The target is a transcriptional regulator from Bacilli: MILYKLGSIRTNNFNDPEIMKKIGSMWENVFNKYDIENANMYAVYEEYESDYKGDYTLSLYTTKEYDADTIEVSLNDMTLYRCENREEIPKVWAKIWEDEEQNIIERKYDRDFEQYNSDNTINILISTK

The starting binder is a nanobody, numbered sequentially along its chain: QVQLQESGGGSVQAGGSLTLSCAASGYENEDYIIGWFRQAPGKENEGVAAILTSGKITTYADSVKGRFTISRDNAKDTVYLRMNSLKPEDTAIYYCASREFPPGKYSAKYYWGQGTQVTVSS

Predicted structure:
């Protein structure tokens, strides 16, 4: 599938005091610039410096065509972690990190996806070996 | 709602030790990162150490690795930063901060304490 990049930030989960402002501003800019109310949206974790403790790029993508940078991806071989709602996203990511520390999964650290479903559930798709 | 109260700041000579405490309340589960940030005069705020509320994952800035230890009391909503071998460059206001992690599509809550001064004299 082809995804169109709408915005991005560079951050770190543990040591960036500006992370929440960066993420909020990115979403606000995307909502103001693009008509995405009914678009299929993905948050994509990419350009990892190292593992989950390192710096990464967080980007917003859509399947809706725009004059923007694109990626072509396949989600078929990814490890799925399901969130019933947005409030579960933090604990599901904590579970993912604990799983990799325990060698339950082996992450590739190429690209990982948050897929926002129309029923308000979220699929977190982890690239694994 | 999460509330944070720092304590344990003060003045110490280089090579000394201090332990900062962050009393954190309002957690209902293990969804939060609690961390310490510091800001020296004229410098940007920087991350020092962080711990997941589960207690299983910790991180440290390179400048403090081997000298600082972050920990959480299992039975209490308190996070500690034990600072050993303190240097004058560790002088800063230290802030406890807590946030949901990672924030995804929606804003997570981010809570800051008031800050506590640490001064290291040469």
């Amino acid at each position: 599938m082809i995804l169109y990049k709408l915005g991005s930030i560079r951050t770190n989960n543990f040591n960036d005091p500006e992370i929440m402002k960066k993420i909020g501003s990115m979403w606000e800019n995307v909502f103001n610039k693009y008509d995405i109310e009914n678009a299929n949206m993905y948050a994509v974790y990419e350009e990892y410096e190292s593992d989950y403790k390192g710096d990464y790029t967080l980007s917003l993508y859509t399947t809706k065509e725009y004059d923007a940078d694109t990626i072509e991806v396949s989600l078929n071989d990814m490890t799925l972690y399901r969130c019933e709602n947005r409030e579960e996203i933090p604990k599901v990511w904590a579970k993912i990190w604990e799983d990799e520390e325990q060698n339950i999964i082996e992450r590739k650290y190429d690209r990982d996806f948050e897929q926002y479903n129309s029923d308000n559930t979220i699929n977190i798709l982890i690239s694994t070996k | 709602q999460v509330q944070l109260q720092e304590s344990g700041g003060g003045s110490v000579q280089a090579g000394g030790s201090l332990t900062l405490s962050c009393a954190a309340s309002g957690y209902e589960n293990e969804d939060y990162i609690i961390g310490w940030f510091r800001q020296a005069p004229g410098k940007e705020n920087e991350g020092v150490a962080a711990i997941l509320t589960s207690g299983k994952i910790t991180t440290y800035a390179d400048s403090v690795k081997g000298r600082f230890t972050i920990s959480r009391d299992n039975a209490k909503d308190t996070v500690y930063l034990r600072m050993n071998s303190l240097k004058p460059e560790d002088t800063a206001i230290y802030y406890c901060a807590s946030r949901e992690f990672p924030p995804g599509k929606y804003s997570a809550k981010y809570y800051w304490g008031q800050g506590t001064q640490v001064t290291v004299s040469s």

All structures and binding outcomes here come from computation, not experiment.

## Variant 1

Binder Phe101, in CDR3, rests against target Asn13 and Trp97. What does Phe101 to Val do?

Result: Predicted affinity increases, and this variant becomes the parent sequence, the basis for the next comparison. Val101 contacts target Pro90, Trp93 and Trp97, suggesting that a compact side chain fits this nonpolar helix face better.

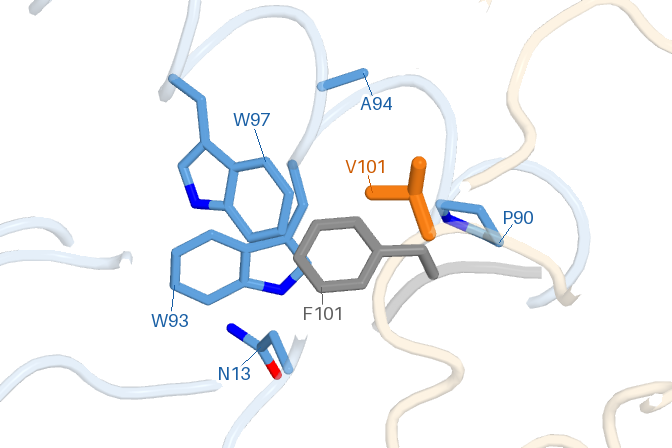
Phe101 to Val near target Pro90, Trp93 and Trp97, with the old side chain gray, the new one orange and target residues blue. Here and below, any dashes link polar atoms that lie close in one sampled model; only those that persist from model to model count as bonds in the text.

## Variant 2

Binder Gly55, in CDR2, grazes target Glu98. How does Gly55 to Asp fare?

Result: Predicted affinity is far lower, so Gly55 stays. The complex cannot be modelled reliably, so repulsion between the neighbouring carboxylates is only a plausible explanation.

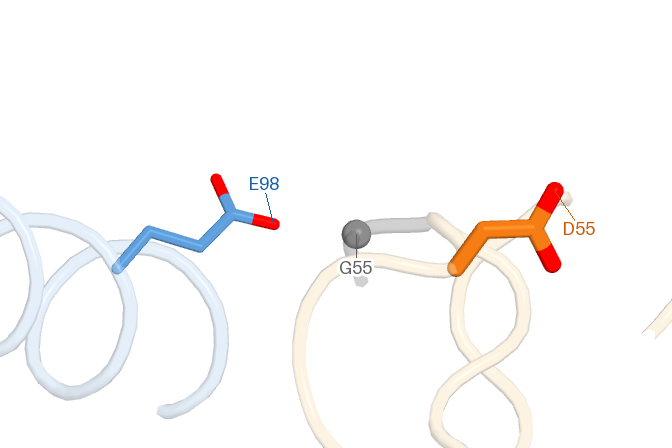
Gly55 to Asp, superimposed on the parent's pose beside target Glu98.

## Variant 3

In CDR3, binder Arg99 hydrogen-bonds to the target's Asn13 backbone and contacts its Ile19. Binder Lys105 touches target Trp27, near the like-charged Arg86. What follows from Arg99 to Trp with Lys105 to Arg?

Result: The pair is predicted to strengthen binding and is kept. Trp99 preserves the hydrogen bond and meets target Phe14, while Arg105 reaches target Ile89 and Tyr116, still near Arg86. Either substitution could help through broader packing.

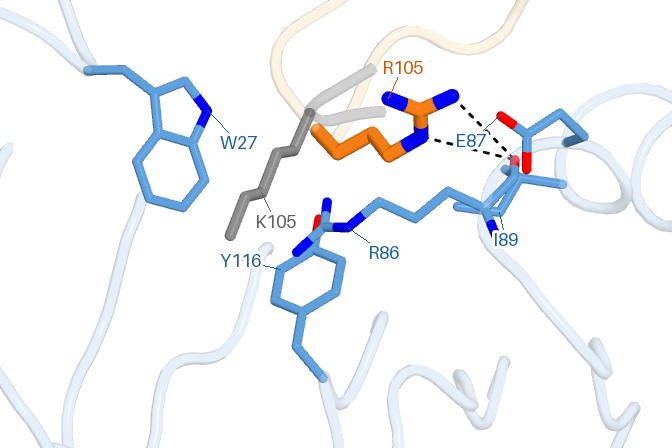
Lys105 to Arg among target Trp27, Arg86, Ile89 and Tyr116.

## Variant 4

Binder Asp31, in CDR1, lies against target Lys91 and Ala94, while Thr53, in CDR2, has no consistent contact. What is the effect of Asp31 to Tyr with Thr53 to Ile?

Result: Predicted affinity is higher, and both carry forward. Tyr31 additionally covers target Pro90, while Ile53 remains uninvolved. The ring's packing may outweigh lost hydrogen bonds to target Glu98 and Trp27, though neither substitution is tested alone.

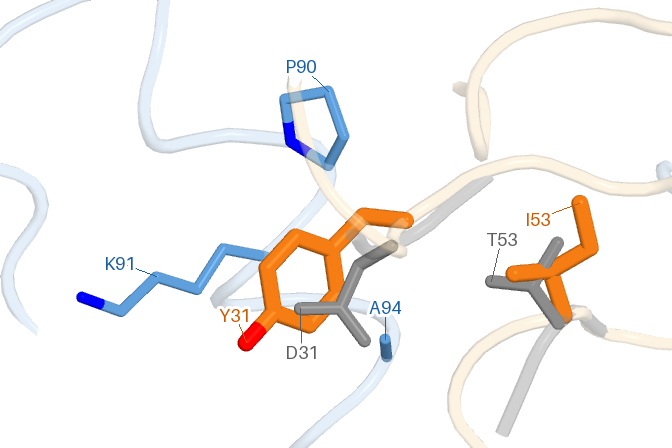
Asp31 to Tyr and Thr53 to Ile, with target Pro90, Lys91 and Ala94.

## Variant 5

Binder Ile33, in CDR1, touches target Phe14. Pro103, in CDR3, contacts target Trp93 and Tyr45, its backbone hydrogen-bonding to the latter. What happens with Ile33 to Tyr and Pro103 to Trp?

Result: The variant is predicted to bind worse and is dropped. Tyr33 adds target Trp97, and Trp103 trades the proline's partners for target Arg86, Ile89, Pro90, Glu114 and Tyr116. Binder Ala50 and Ile57 lose target Phe14, so the larger rings may displace neighbouring packing.

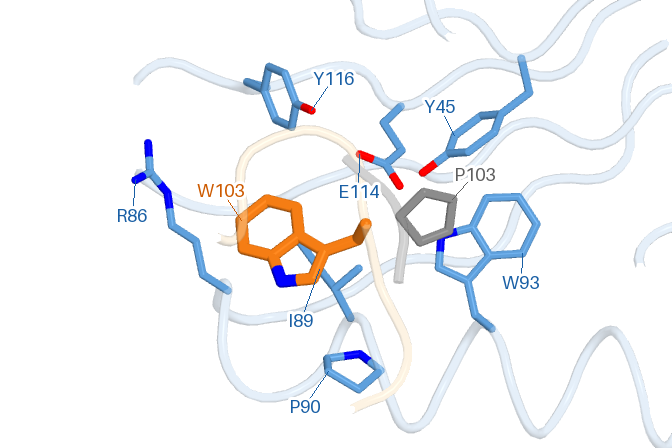
Pro103 to Trp among target Tyr45, Arg86, Trp93 and Tyr116.

## Variant 6

Binder Gly55 still only brushes target Glu98. What does Gly55 to Thr do at this CDR2 site?

Result: It is predicted to be neutral, and the parent sequence stands. Thr55 rests on target Glu98 and binder Leu52 gains target Trp97, but binder Ile57 loses target Phe14 and Glu101. Tolerance of threonine suggests that aspartate's problem is charge more than size.

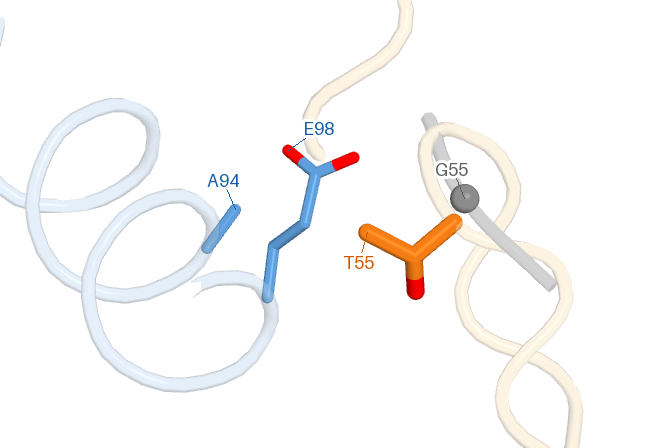
Gly55 to Thr beside target Ala94 and Glu98.

## Variant 7

In CDR3, the backbone of binder Gly104 hydrogen-bonds to target Tyr45, and binder Tyr110 covers target Pro17 and Met20. How do Gly104 to Ser and Tyr110 to Met fare?

Result: Together they are predicted to be beneficial, and both are retained. Met110 keeps the same partners, while Ser104 skims target Ile23, Ile89 and Glu114. The binder framework gains contact with target Asp16 and Pro17. Flexible methionine may let that loop settle closer, but serine could also contribute.

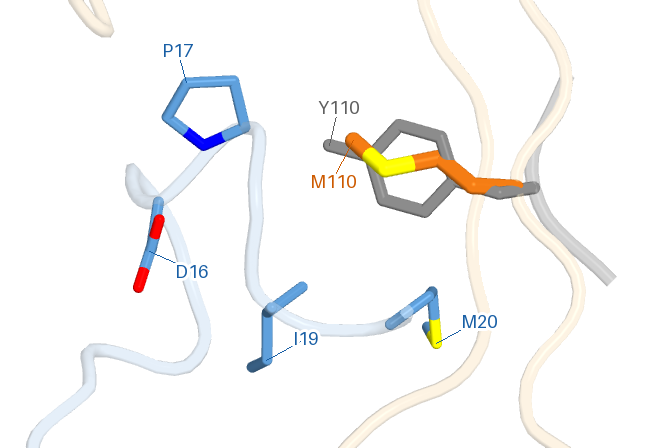
Tyr110 to Met near target Asp16, Pro17 and Met20.

## Variant 8

Binder Ala108, in CDR3, sits against target Met20. What comes of Ala108 to Gln?

Result: Predicted affinity is about the same, so alanine remains. Gln108 makes only glancing contact with target Met20, suggesting that close packing here contributes little.

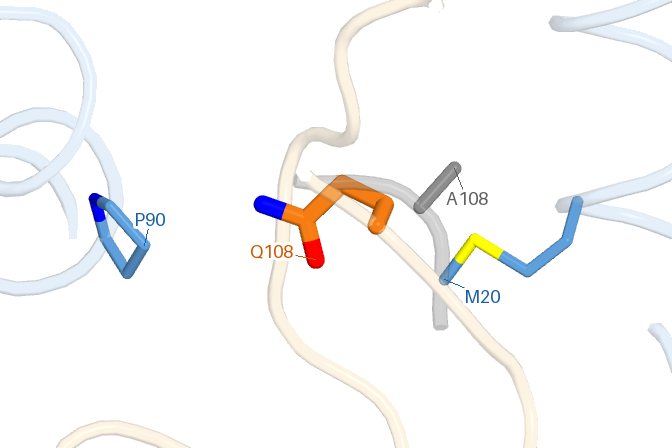
Ala108 to Gln with target Met20 and Pro90.

## Variant 9

Binder Tyr31 covers target Pro90, Lys91 and Ala94, and binder Met110 meets target Pro17 and Met20. What do Tyr31 to Arg and Met110 to Arg do?

Result: Predicted affinity decreases sharply, and neither is kept. Arg31 has no stable contact, while Arg110 exchanges packing for hydrogen bonds to the backbone of target Asp16 and Pro17. Lost nonpolar contact at either site, or repulsion from target Lys91, could be responsible.

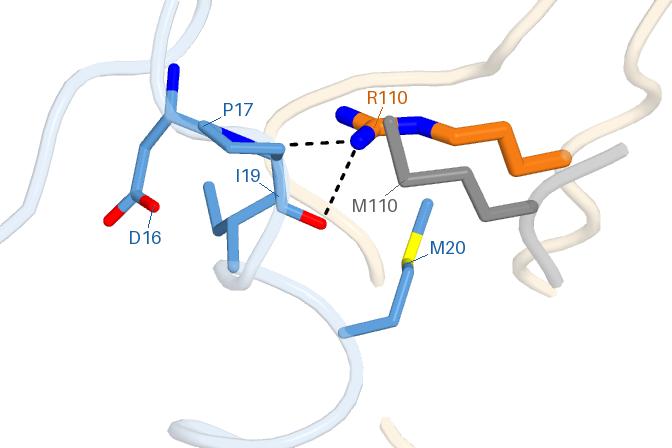
Met110 to Arg near target Asp16, Pro17 and Met20.

## Variant 10

Binder Ser104, in CDR3, lightly contacts target Ile23, Ile89 and Glu114. How does Ser104 to Tyr compare?

Result: Predicted affinity is essentially unchanged, and serine stays. Tyr104 leans on target Arg86 and Ile89, so there appears to be room for a ring but no net benefit from it.

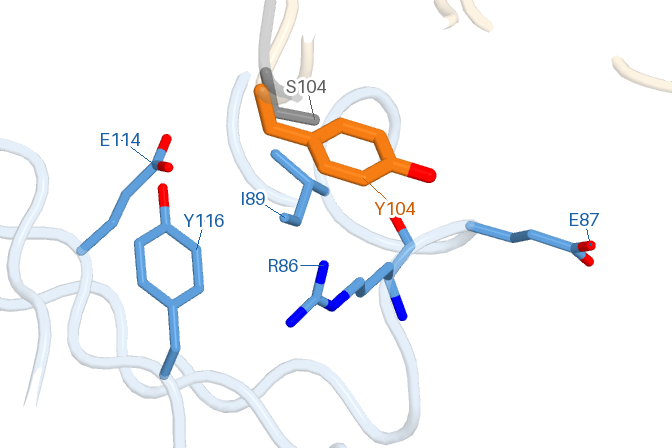
Ser104 to Tyr among target Arg86, Ile89 and Glu114.

## Variant 11

Binder Glu28, in CDR1, has no regular target partner, while binder Ala108 touches target Met20. What follows from Glu28 to Asp with Ala108 to Gln?

Result: The pair is predicted to be neutral and is not adopted. Neither new residue holds a contact, and binder Ser107 now meets target Met20, perhaps compensating for the alanine.

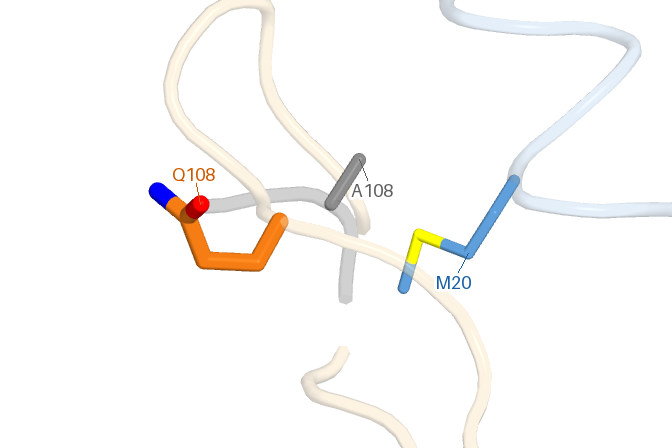
Ala108 to Gln beside target Met20.

## Variant 12

Binder Ala50, in CDR2, lies against target Phe14. What is the effect of Ala50 to Ile?

Result: It is predicted to weaken binding greatly, so alanine stays. Ile50 still touches target Phe14, but binder Phe37 and Pro102 lose target Asp16 and Tyr45, respectively. The branched side chain probably overfills a tight space and shifts the surfaces apart.

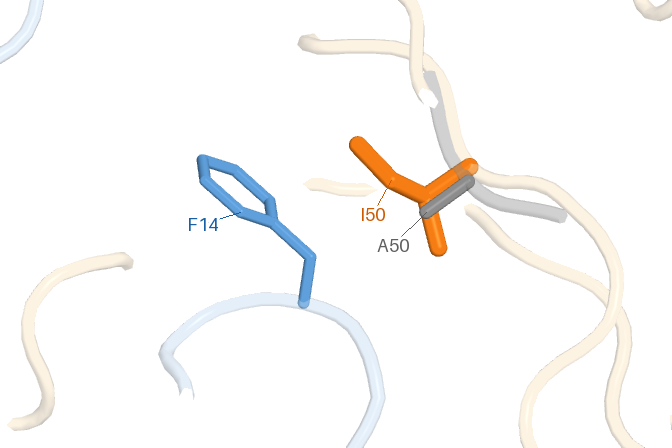
Ala50 to Ile beside target Phe14.

## Variant 13

In CDR3, binder Trp99 hydrogen-bonds to the target's Asn13 backbone and contacts its Phe14 and Met20. Binder Ala108 also touches that methionine. What happens with Trp99 to Tyr and Ala108 to Gln?

Result: The variant is predicted to bind about equally well, leaving the parent sequence in place. Tyr99 keeps the hydrogen bond and contacts target Asn13, Ile19 and Met20, while Gln108 also meets the methionine. Either aromatic residue seems to serve at position 99.

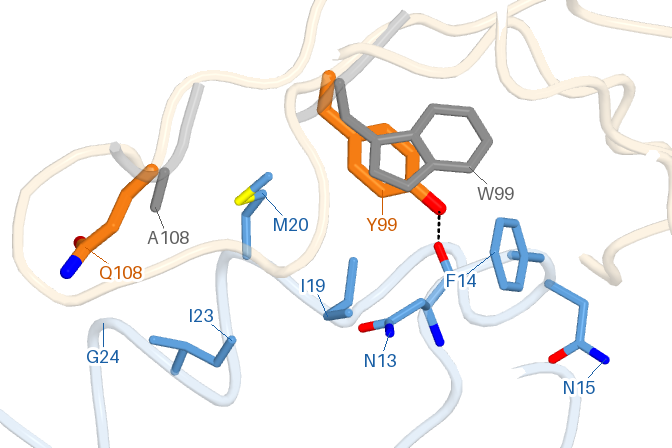
Trp99 to Tyr and Ala108 to Gln, with target Asn13, Phe14, Ile19 and Met20.

## Variant 14

In CDR3, binder Pro102 nestles against target Tyr45, Trp93 and Trp97, and binder Lys109 grazes target Met20. How do Pro102 to Gly and Lys109 to Glu fare?

Result: Predicted affinity increases, and both join the parent sequence. Gly102 only skims target Tyr45 and Trp93, and Glu109 stays marginal. However, binder Ile33, Ile57 and Val101 gain target Trp97, Glu101 and Pro90, respectively. A freer loop may seat these residues better, although the charge reversal could also matter.

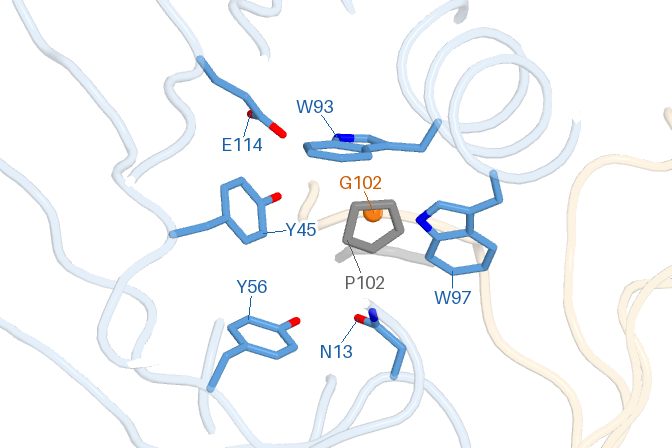
Pro102 to Gly among target Tyr45, Trp93 and Trp97.

## Variant 15

In CDR1, binder Tyr31 covers target Pro90, Lys91 and Ala94, and binder Ile33 bridges target Phe14 and Trp97. In CDR2, Ala50 touches target Phe14, and binder Ser54 hydrogen-bonds to target Glu98. What comes of combining Tyr31 to Lys, Ile33 to Val, Ala50 to Ile and Ser54 to Arg?

Result: The set is predicted to be strongly deleterious and is discarded. Arg54 forms a salt bridge with target Glu98, but Lys31 loses target Ala94 and Val33 has no lasting contact. Ile50, still against target Phe14, could account for the drop given variant 12, though the others may add to it.

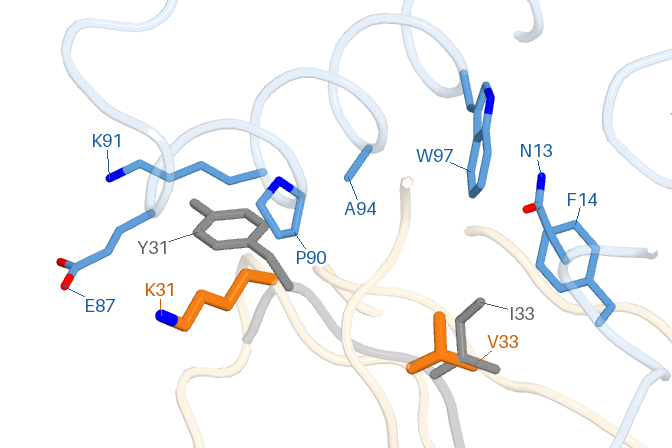
Tyr31 to Lys and Ile33 to Val, with target Phe14, Pro90, Lys91 and Trp97.

## Variant 16

In CDR2, binder Leu52 touches target Ala94, and binder Lys56 brushes target Gln102. Binder Gly55 and CDR3's Ser107 have no persistent contacts. What do Leu52 to Val, Gly55 to Thr, Lys56 to Gly and Ser107 to Gly do together?

Result: The variant is predicted to bind better, and all are kept. Val52 meets target Phe14 and Trp97, and Thr55 rests on target Glu98. Binder Tyr106 gains contact with target Gly24 and a hydrogen bond to target Glu28. Repacking of either loop may explain the gain, and Thr55 alone is predicted to be neutral in variant 6.

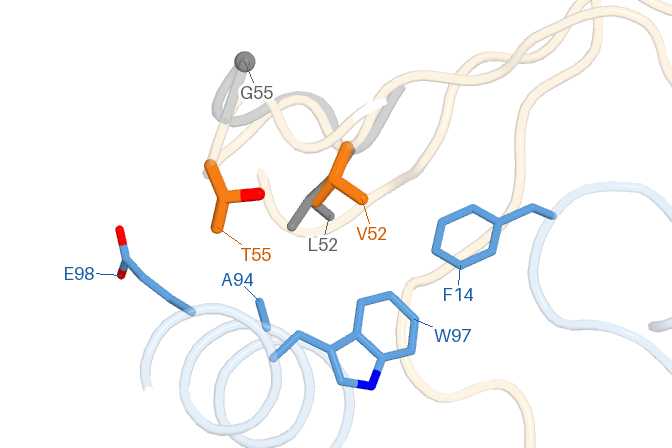
Leu52 to Val and Gly55 to Thr, with target Phe14, Ala94, Trp97 and Glu98.

## What the predictions favor

Variant 16 is the best design overall, with a confidently modelled interface and far higher predicted affinity than the starting binder.

Its sequence is: QVQLQESGGGSVQAGGSLTLSCAASGYENEYYIIGWFRQAPGKENEGVAAIVISTGITTYADSVKGRFTISRDNAKDTVYLRMNSLKPEDTAIYYCASWEVGPSRYGAEMYWGQGTQVTVSS

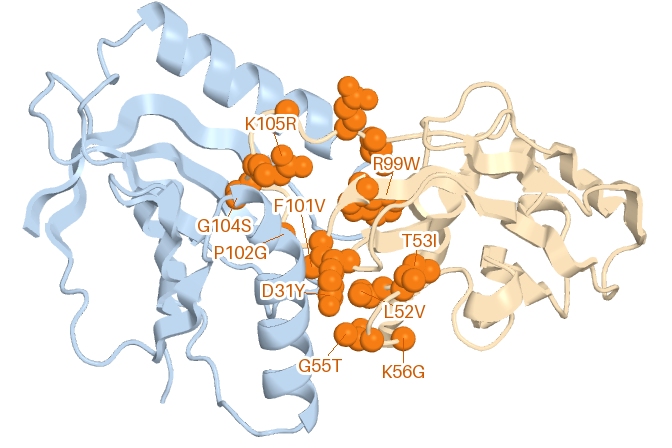
The final complex, with the target pale blue, the binder pale orange and side chains that differ from the start as orange spheres.

The predictions favor compact nonpolar side chains around target Phe14 and the helix face bearing Pro90, Trp93 and Trp97. Binder Ile33, Ala50, Val52, Ile57 and Val101 supply them, with single substitutions supporting positions 50 and 101. Evidence from combined substitutions points to tyrosine at binder position 31, an aromatic residue at 99 that hydrogen-bonds to the target's Asn13 backbone, and methionine at 110 against target Pro17 and Met20. Glycines at binder positions 102 and 107 may help CDR3 settle, with its Tyr106 lying along the target helix from Gly24 to Phe31.

Binder positions 104 and 108 appear tolerant of the larger residues tried. The predictions argue most directly against bulk at position 50 and negative charge at 55. Less certainly, they disfavor large rings at 33 and 103 together, and positive charge in place of the packing at 31 and 110.